# Fitting a nanobody to an ABC-type transport auxiliary lipoprotein

How does a binder grip a surface where charged, polar and greasy side chains lie close together? That is the problem at this largely helical site on an ABC-type transport auxiliary lipoprotein component domain-containing protein from Gammaproteobacteria. Its glutamates need partners if they are to give up their water, while its leucines suit nonpolar neighbours. Every structure and binding outcome here comes from computation rather than experiment.

Target sequence: MVVFLLITLCIGCASPSQPTRFYRLDAGSNNLGPIDLTPRPGGVVIGIDEVQLAGYLDRPQIIERSSSHRLKLYEFDQWAGSLQENLLGLVRERIQQQLSAMQIIAYPWPQGLKPDYELKLAIQRFERVEGRIELQGLWTLVETDRRKIVLMQQNRLQEPIQGSTIEAGVAAASEAVSKLSEQIAEQMLRQIESEKVR

Starting nanobody: QVQLVETGGGSVQAGDSLTLSCAASERILLFPELGWYRQVPGKEREPVAALNIGNGKTNYADSVEGRFTISRDNAKNTMYLRMSSLKPEDTAVYYCAAERYRSSGKKKTYWGQGTQVTVSS

Folding the sequences together gives this model.
Amino acid sequence: MVVFLLITLCIGCASPSQPTRFYRLDAGSNNLGPIDLTPRPGGVVIGIDEVQLAGYLDRPQIIERSSSHRLKLYEFDQWAGSLQENLLGLVRERIQQQLSAMQIIAYPWPQGLKPDYELKLAIQRFERVEGRIELQGLWTLVETDRRKIVLMQQNRLQEPIQGSTIEAGVAAASEAVSKLSEQIAEQMLRQIESEKVR
Amino acid sequence: QVQLVETGGGSVQAGDSLTLSCAASERILLFPELGWYRQVPGKEREPVAALNIGNGKTNYADSVEGRFTISRDNAKNTMYLRMSSLKPEDTAVYYCAAERYRSSGKKKTYWGQGTQVTVSS
Repeated sequence: MVVFLLITLCIGCASPSQPTRFYRLDAGSNNLGPIDLTPRPGGVVIGIDEVQLAGYLDRPQIIERSSSHRLKLYEFDQWAGSLQENLLGLVRERIQQQLSAMQIIAYPWPQGLKPDYELKLAIQRFERVEGRIELQGLWTLVETDRRKIVLMQQNRLQEPIQGSTIEAGVAAASEAVSKLSEQIAEQMLRQIESEKVR
Repeated sequence: QVQLVETGGGSVQAGDSLTLSCAASERILLFPELGWYRQVPGKEREPVAALNIGNGKTNYADSVEGRFTISRDNAKNTMYLRMSSLKPEDTAVYYCAAERYRSSGKKKTYWGQGTQVTVSS
């Protein structure tokens, strides 16, 4: 009686992996020229501090809220570089475009340069949810010399996503950040002008 | 919604001066560019004067340079067009304009309703 022993070697099959896709926030393509960074004579200088992110946002993956208490992380769709740096760059650019008579600088600024005001921005929500981007931020304007909070506001925005792709969501996210920046610029200007009257 | 309201138009004689005012519903420092345009019936609206808010530079159409001056008063949220040495060919509807970058990065131009200026010989 011959018994055949079959020894089967399962050599691991390499599973194809998805390539990781990288995204950045973008201001849009209709710029008519370079942003002028020349100091403005007699103009106010506003420094934007590092953007603070809620802890769940401090990661490379793009986030979707799948229910009121559950988040989905997109493992293969990630922010290119730091989301904080993306946000800071876009916010600075948009505020500068709104406040052309002021100088808007981002942390870190050169040693010895002291802004007249500091803008502190904390992002509390920033995710895809039900075909929209939700953006919620708390921001504070501080008069540098007196270390005085002169304005504190919370803004909430929802931006519809045009399509179903992750990139469409990133475009909506860029628009939401741009709208937040516009709102901040308007409120900062009103406050700064009221300070000059005193 | 940004509103611009022109005042100060009217009928004058050649050689006279006239100052147009444009009151804005928003703070004028939010508009990187301010301007005045004019339109003769049957023709396209043409630029007359522009003011860059960031650097204070002005530009004028060749036909008005040396005669017209654009200016602003930030506290009153008002821009002006001082027109001197008026000629019959300056007869037109004058519009103030303010340009602002919106959230998409696109410039948007806001227009007043216009004010008539008529210059008689």

Numbering is sequential along each chain, without an antibody scheme. Each variant mutates the binder and is compared with its parent, the best design so far.

## L30R and I53T

Q: How would binding shift with L30R and I53T?

A: It is predicted to weaken greatly. Binder L30 in CDR1 rests against target E186 and L189, while I53 in CDR2 only grazes target S100 and A101. The variant has no reliable pose. Losing leucine's nonpolar surface may be responsible, but neither mutation is isolated.

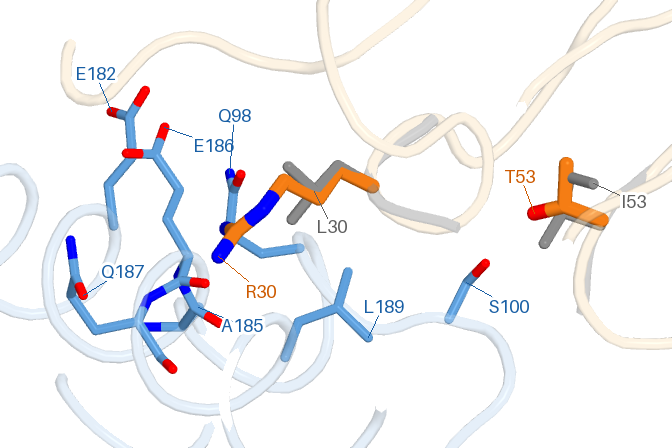
L30R and I53T overlaid on the parent's pose near target S100, E186 and L189, with old side chains gray, new ones orange and target residues blue. Dashes in these pictures mark polar contacts in a single prediction; the discussion ignores those that don't recur across predictions.

## Y101H and S103Y

Q: Would you expect Y101H and S103Y to loosen the binder's hold?

A: Yes, the modelled hold loosens sharply, leaving no dependable placement. In CDR3, Y101 lies against target Q97, and S103 hydrogen-bonds to target E175 while touching S178 and K179. Histidine offers less packing surface, and tyrosine may be too large for serine's space.

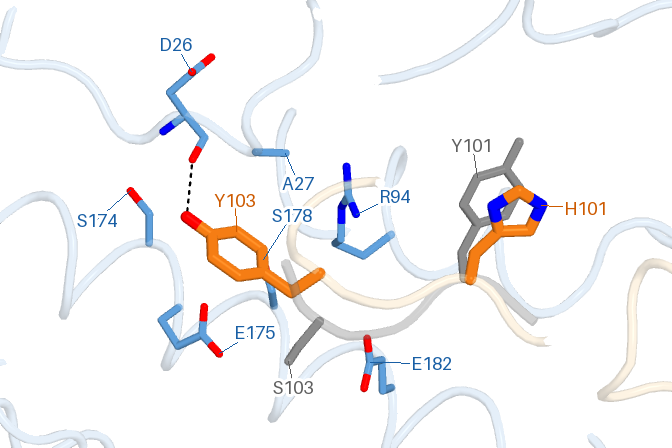
Y101H and S103Y with target R94, E175, S178 and E182.

## R100G and S104G

Q: Do R100G and S104G undermine what the parent does well?

A: Yes, predicted binding falls steeply and the pose becomes uncertain. In CDR3, R100 forms salt bridges with target E182 and E186 and a hydrogen bond with Q98, whereas S104 only brushes the target. Removing arginine is the likelier cause, though two glycines could also slacken the loop.

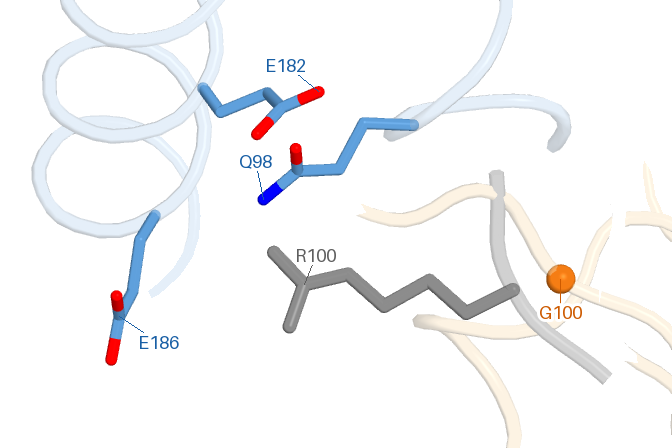
R100G with target Q98, E182 and E186.

## S104G and K108E

Q: Do S104G and K108E cost us anything in binding?

A: Yes, much of the predicted binding is lost, along with any clear pose. Binder S104 skims target R94 and E175, and K108, also in CDR3, has no lasting contact, so contacts do not explain this. Added negative charge may suit the acidic site poorly.

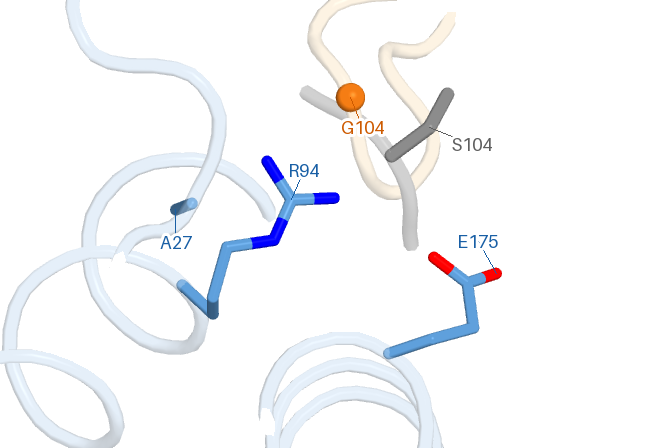
S104G with target A27, R94 and E175.

## G56D and S103G

Q: Is binding worse or better with G56D and S103G?

A: Better, by prediction. In CDR2, D56 forms a salt bridge with target R40 where glycine had no steady partner. G103 gives up serine's hydrogen bond to target E175, but its backbone now bonds to S178 as well as E182. Binder S104 gains a backbone bond to target R94. Glycine may let the loop settle closer, though either mutation could contribute. This variant becomes the parent.

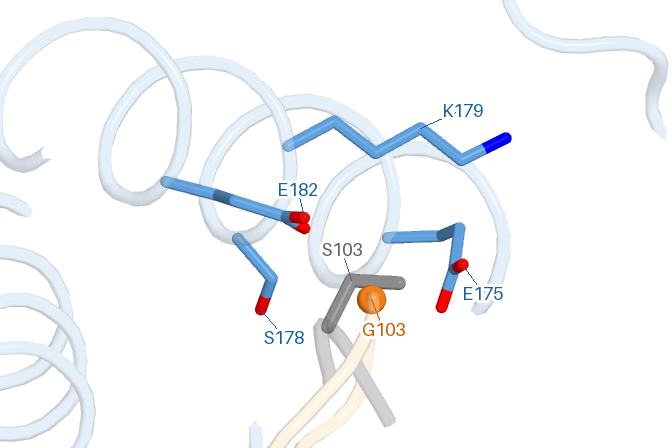
S103G with target E175, S178, K179 and E182.

## G103F

Q: How would binding shift if the binder took on G103F?

A: It would probably weaken greatly. Binder G103 lies close enough for backbone bonds to target S178 and E182, and phenylalanine leaves no credible pose. As with the earlier tyrosine, a ring probably cannot fit here.

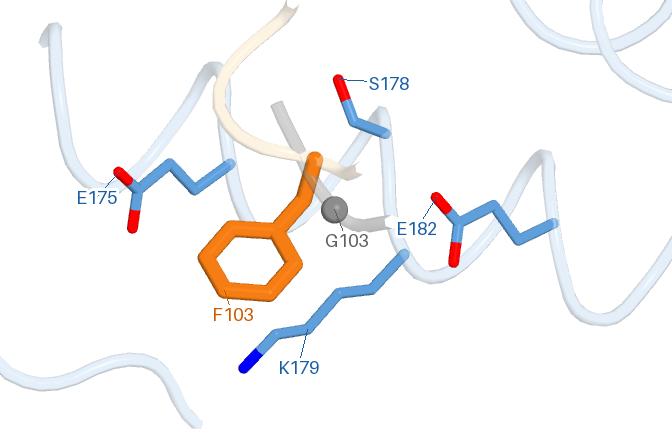
G103F with target E175, S178, K179 and E182.

## E26V and R27V

Q: Would you expect E26V and R27V to loosen the hold?

A: Yes, it loosens in the model. These CDR1 mutations remove salt bridges from E26 to target R190 and from R27 to target E193. V27 still touches target L189, and binder L29 now meets E193, but nonpolar contact apparently cannot replace the charge pairs.

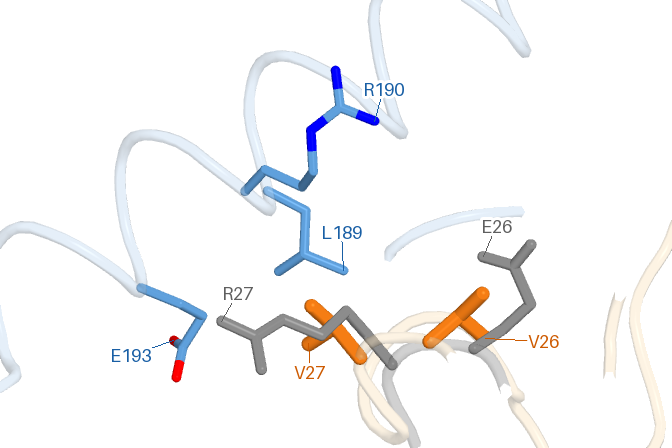
E26V and R27V with target L189, R190 and E193.

## Y101R and G105R

Q: Do Y101R and G105R undermine the parent's fit?

A: Yes, severely in the prediction, with no trustworthy pose. Binder Y101 packs against target Q97 and bonds through its backbone to Q98, while G105 in CDR3 sits lightly by target R94 and Q97. The ring is lost, and a new arginine could crowd or repel R94.

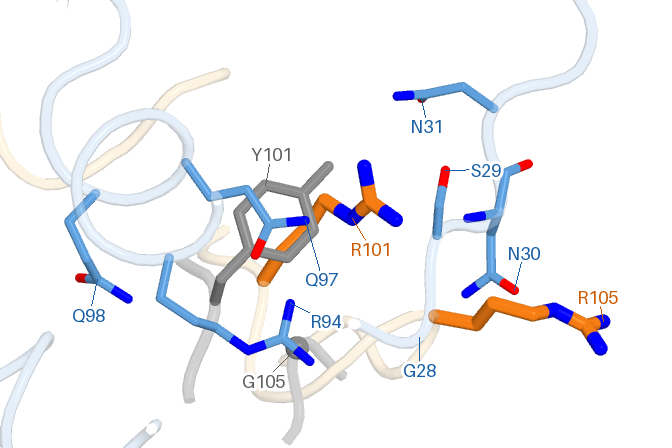
Y101R and G105R overlaid on the parent's pose near target R94, Q97 and Q98.

## L30N

Q: Does L30N cost us any binding?

A: Yes, the predicted loss is large, and the binder has no settled placement. Asparagine is near leucine in size but polar, so this single mutation suggests that position 30 needs nonpolar surface against target L189 and the carbon stem of E186.

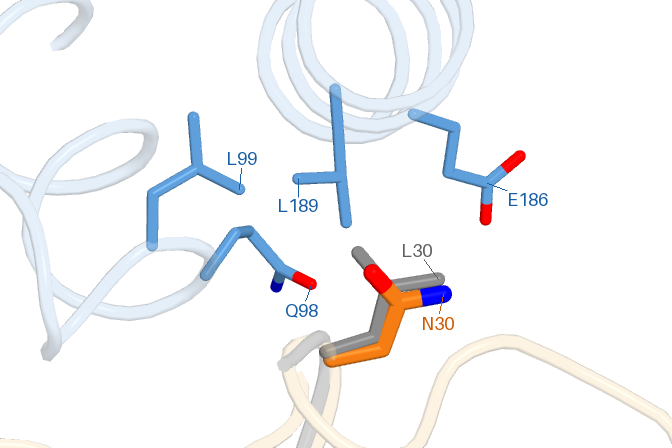
L30N overlaid on the parent's pose near target L99, E186 and L189.

## G54A and N55K

Q: Is binding worse or better with G54A and N55K?

A: Better, as computed. In CDR2, position 54 trades a backbone hydrogen bond to target R40 for packing against target S100. K55, like the asparagine before it, hardly reaches R40. Alanine's methyl group is a plausible but unproven source of the gain. Both mutations carry forward.

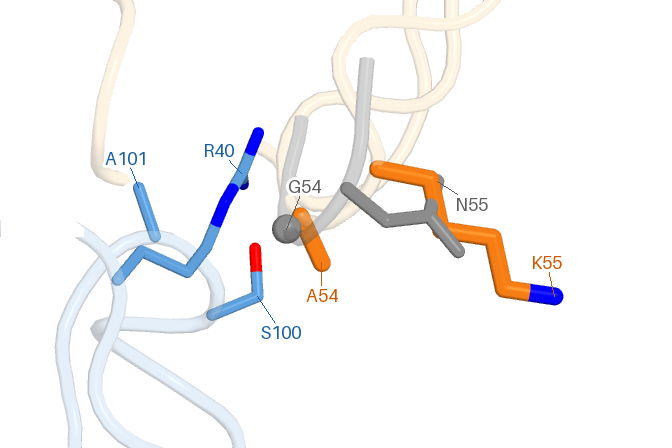
G54A and N55K with target R40, S100 and A101.

## D56Y and G105N

Q: How would binding shift with D56Y and G105N?

A: It would likely weaken sharply, and no firm pose emerges. Binder D56 by now only grazes target R40, and G105 makes glancing contact with target R94 and Q97. These contacts explain little, though position 105 may need glycine's small size or flexibility.

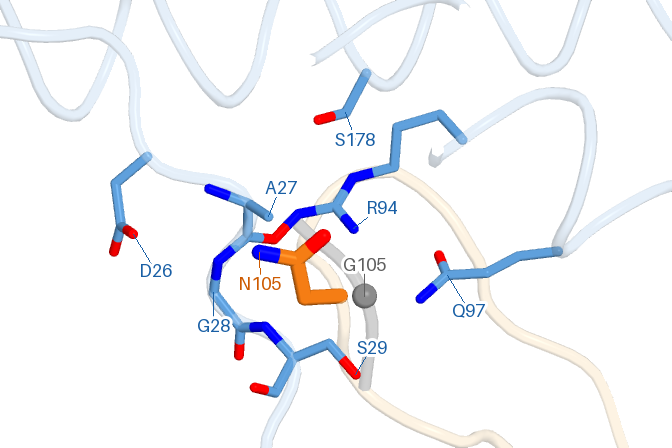
G105N overlaid on the parent's pose near target R94, Q97 and S178.

## E26N and L30K

Q: Would you expect E26N and L30K to loosen the hold?

A: Yes, the predicted hold is far looser and the pose unresolved. Binder E26 now sits near the like-charged target E186, so neutralizing it might seem helpful. But lysine puts a charge where L30 meets target L189, and L30N has already shown that position's sensitivity.

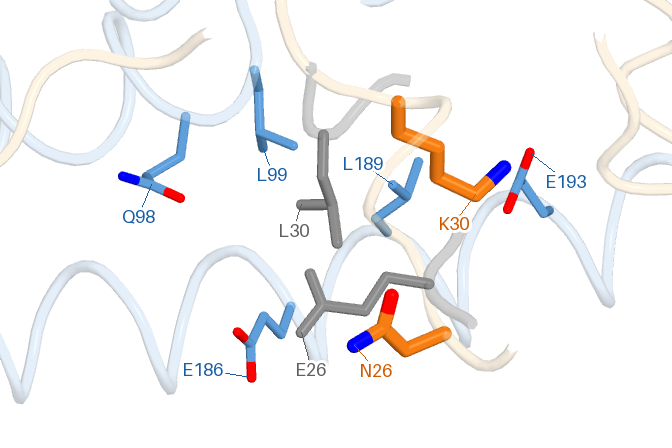
E26N and L30K overlaid on the parent's pose near target E186, L189 and E193.

## G103S and S104G

Q: Do G103S and S104G undermine what the parent does well?

A: Yes, predicted binding declines. S103 regains its hydrogen bond to target E175 but lacks the backbone bond to S178. Position 104 loses its bond to target R94 and its side-chain bond to E175. Binder R100 also loses its salt bridge with target E182, suggesting that the loop shifts.

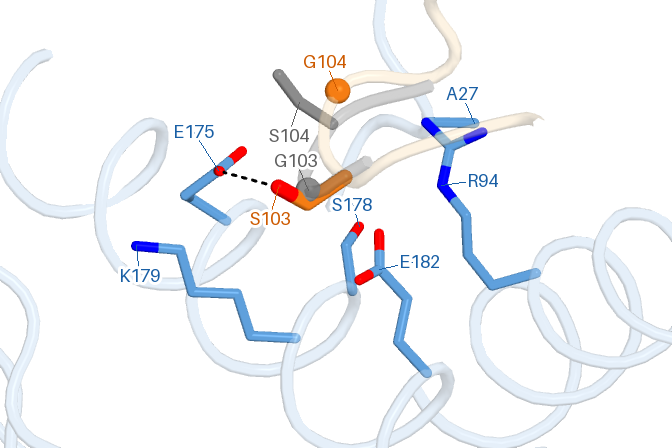
G103S and S104G with target R94, E175, S178 and E182.

## P32T

Q: Does P32T cost us anything in binding?

A: No, it gains predicted binding and carries forward. Proline in CDR1 only brushes target S100, and threonine brushes both Q97 and S100. Such faint contacts do not explain the gain, although releasing proline's backbone constraint might help the loop settle.

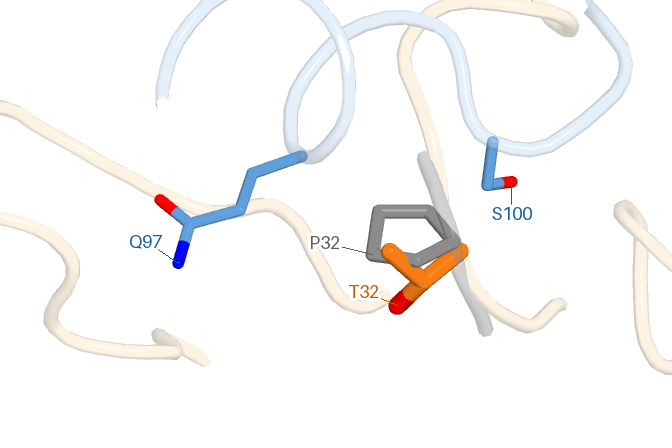
P32T with target Q97 and S100.

## L30P and R100K

Q: Is binding worse or better with L30P and R100K?

A: Far worse in the model, with no convincing pose. Proline shortens binder L30's reach toward target L189 and constrains the backbone. Lysine keeps R100's charge but lacks the broad guanidinium group that suits contact with target Q98, E182 and E186 together. Either could be responsible.

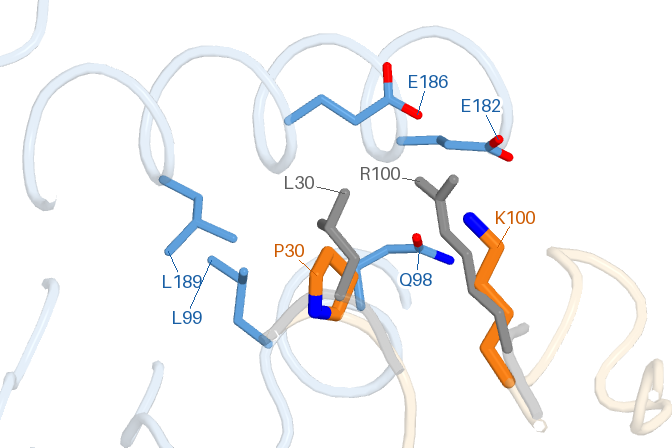
L30P and R100K overlaid on the parent's pose near target Q98, E182, E186 and L189.

## S104G

Q: How would binding shift with S104G alone?

A: It would probably stay about the same, and the parent is retained. Glycine loses the side-chain bond to target E175 but keeps the backbone bonds to R94 and E175, while binder K55 gains a salt bridge with target D36. This points toward R100G, K108E and G103S in the earlier pairs, although those variants had different parents.

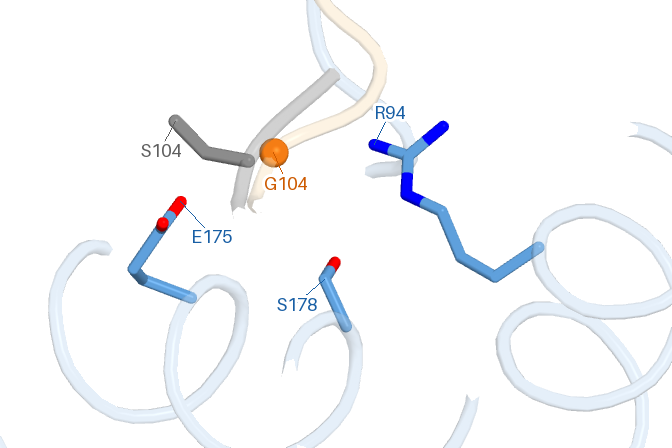
S104G with target R94, E175 and S178.

## R27L and D56Y

Q: Would you expect R27L and D56Y to loosen the hold?

A: Yes, it is predicted to loosen. Binder L27 packs against target L189 and R190 but cannot keep arginine's salt bridge with E193. Neither residue at binder position 56 holds a steady contact, so the lost charge pair is the likelier cause, echoing R27V.

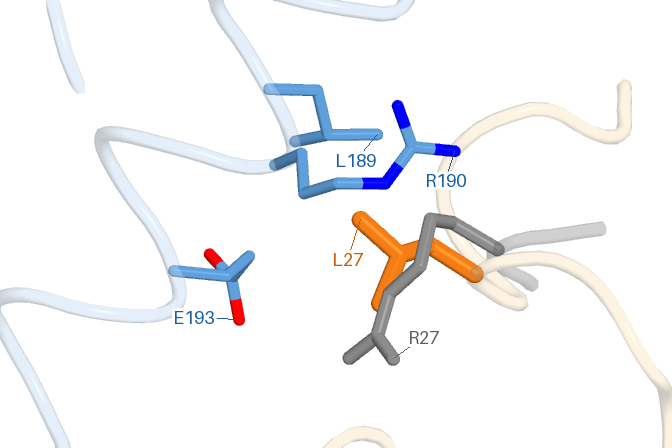
R27L with target L189, R190 and E193.

## What this target wants

The best design carries P32T, G54A, N55K, G56D and S103G. Its predicted binding is far better than the starting nanobody's, and its interface is modelled with confidence.

Final sequence: QVQLVETGGGSVQAGDSLTLSCAASERILLFTELGWYRQVPGKEREPVAALNIAKDKTNYADSVEGRFTISRDNAKNTMYLRMSSLKPEDTAVYYCAAERYRGSGKKKTYWGQGTQVTVSS

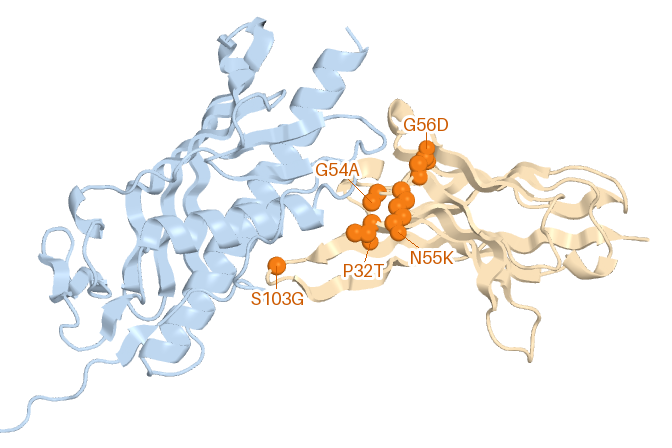
The final complex, with the target pale blue, the binder pale orange and side chains that differ from the start as orange spheres.

The predictions favor positive charge facing the target's glutamates: binder R100 at E182 and E186, R102 at E182, and R27 at E193. They also favor nonpolar packing against target L189, supplied by binder L29 and L30, and keeping Y101 against target Q97. Support for L30 is direct, whereas R27, R100 and Y101 change only in pairs, and L29 and R102 are untested.

Along the CDR3 tip, the models favor small residues whose backbone can bond to target R94, E175 and E182: glycine at 103 and serine or glycine at 104. At the margins they prefer threonine to proline at 32, and A54 against target S100, paired with K55. They argue against rings at 103, polar or charged residues at 30 and, less certainly, larger residues at 105 or purely nonpolar ones at 27.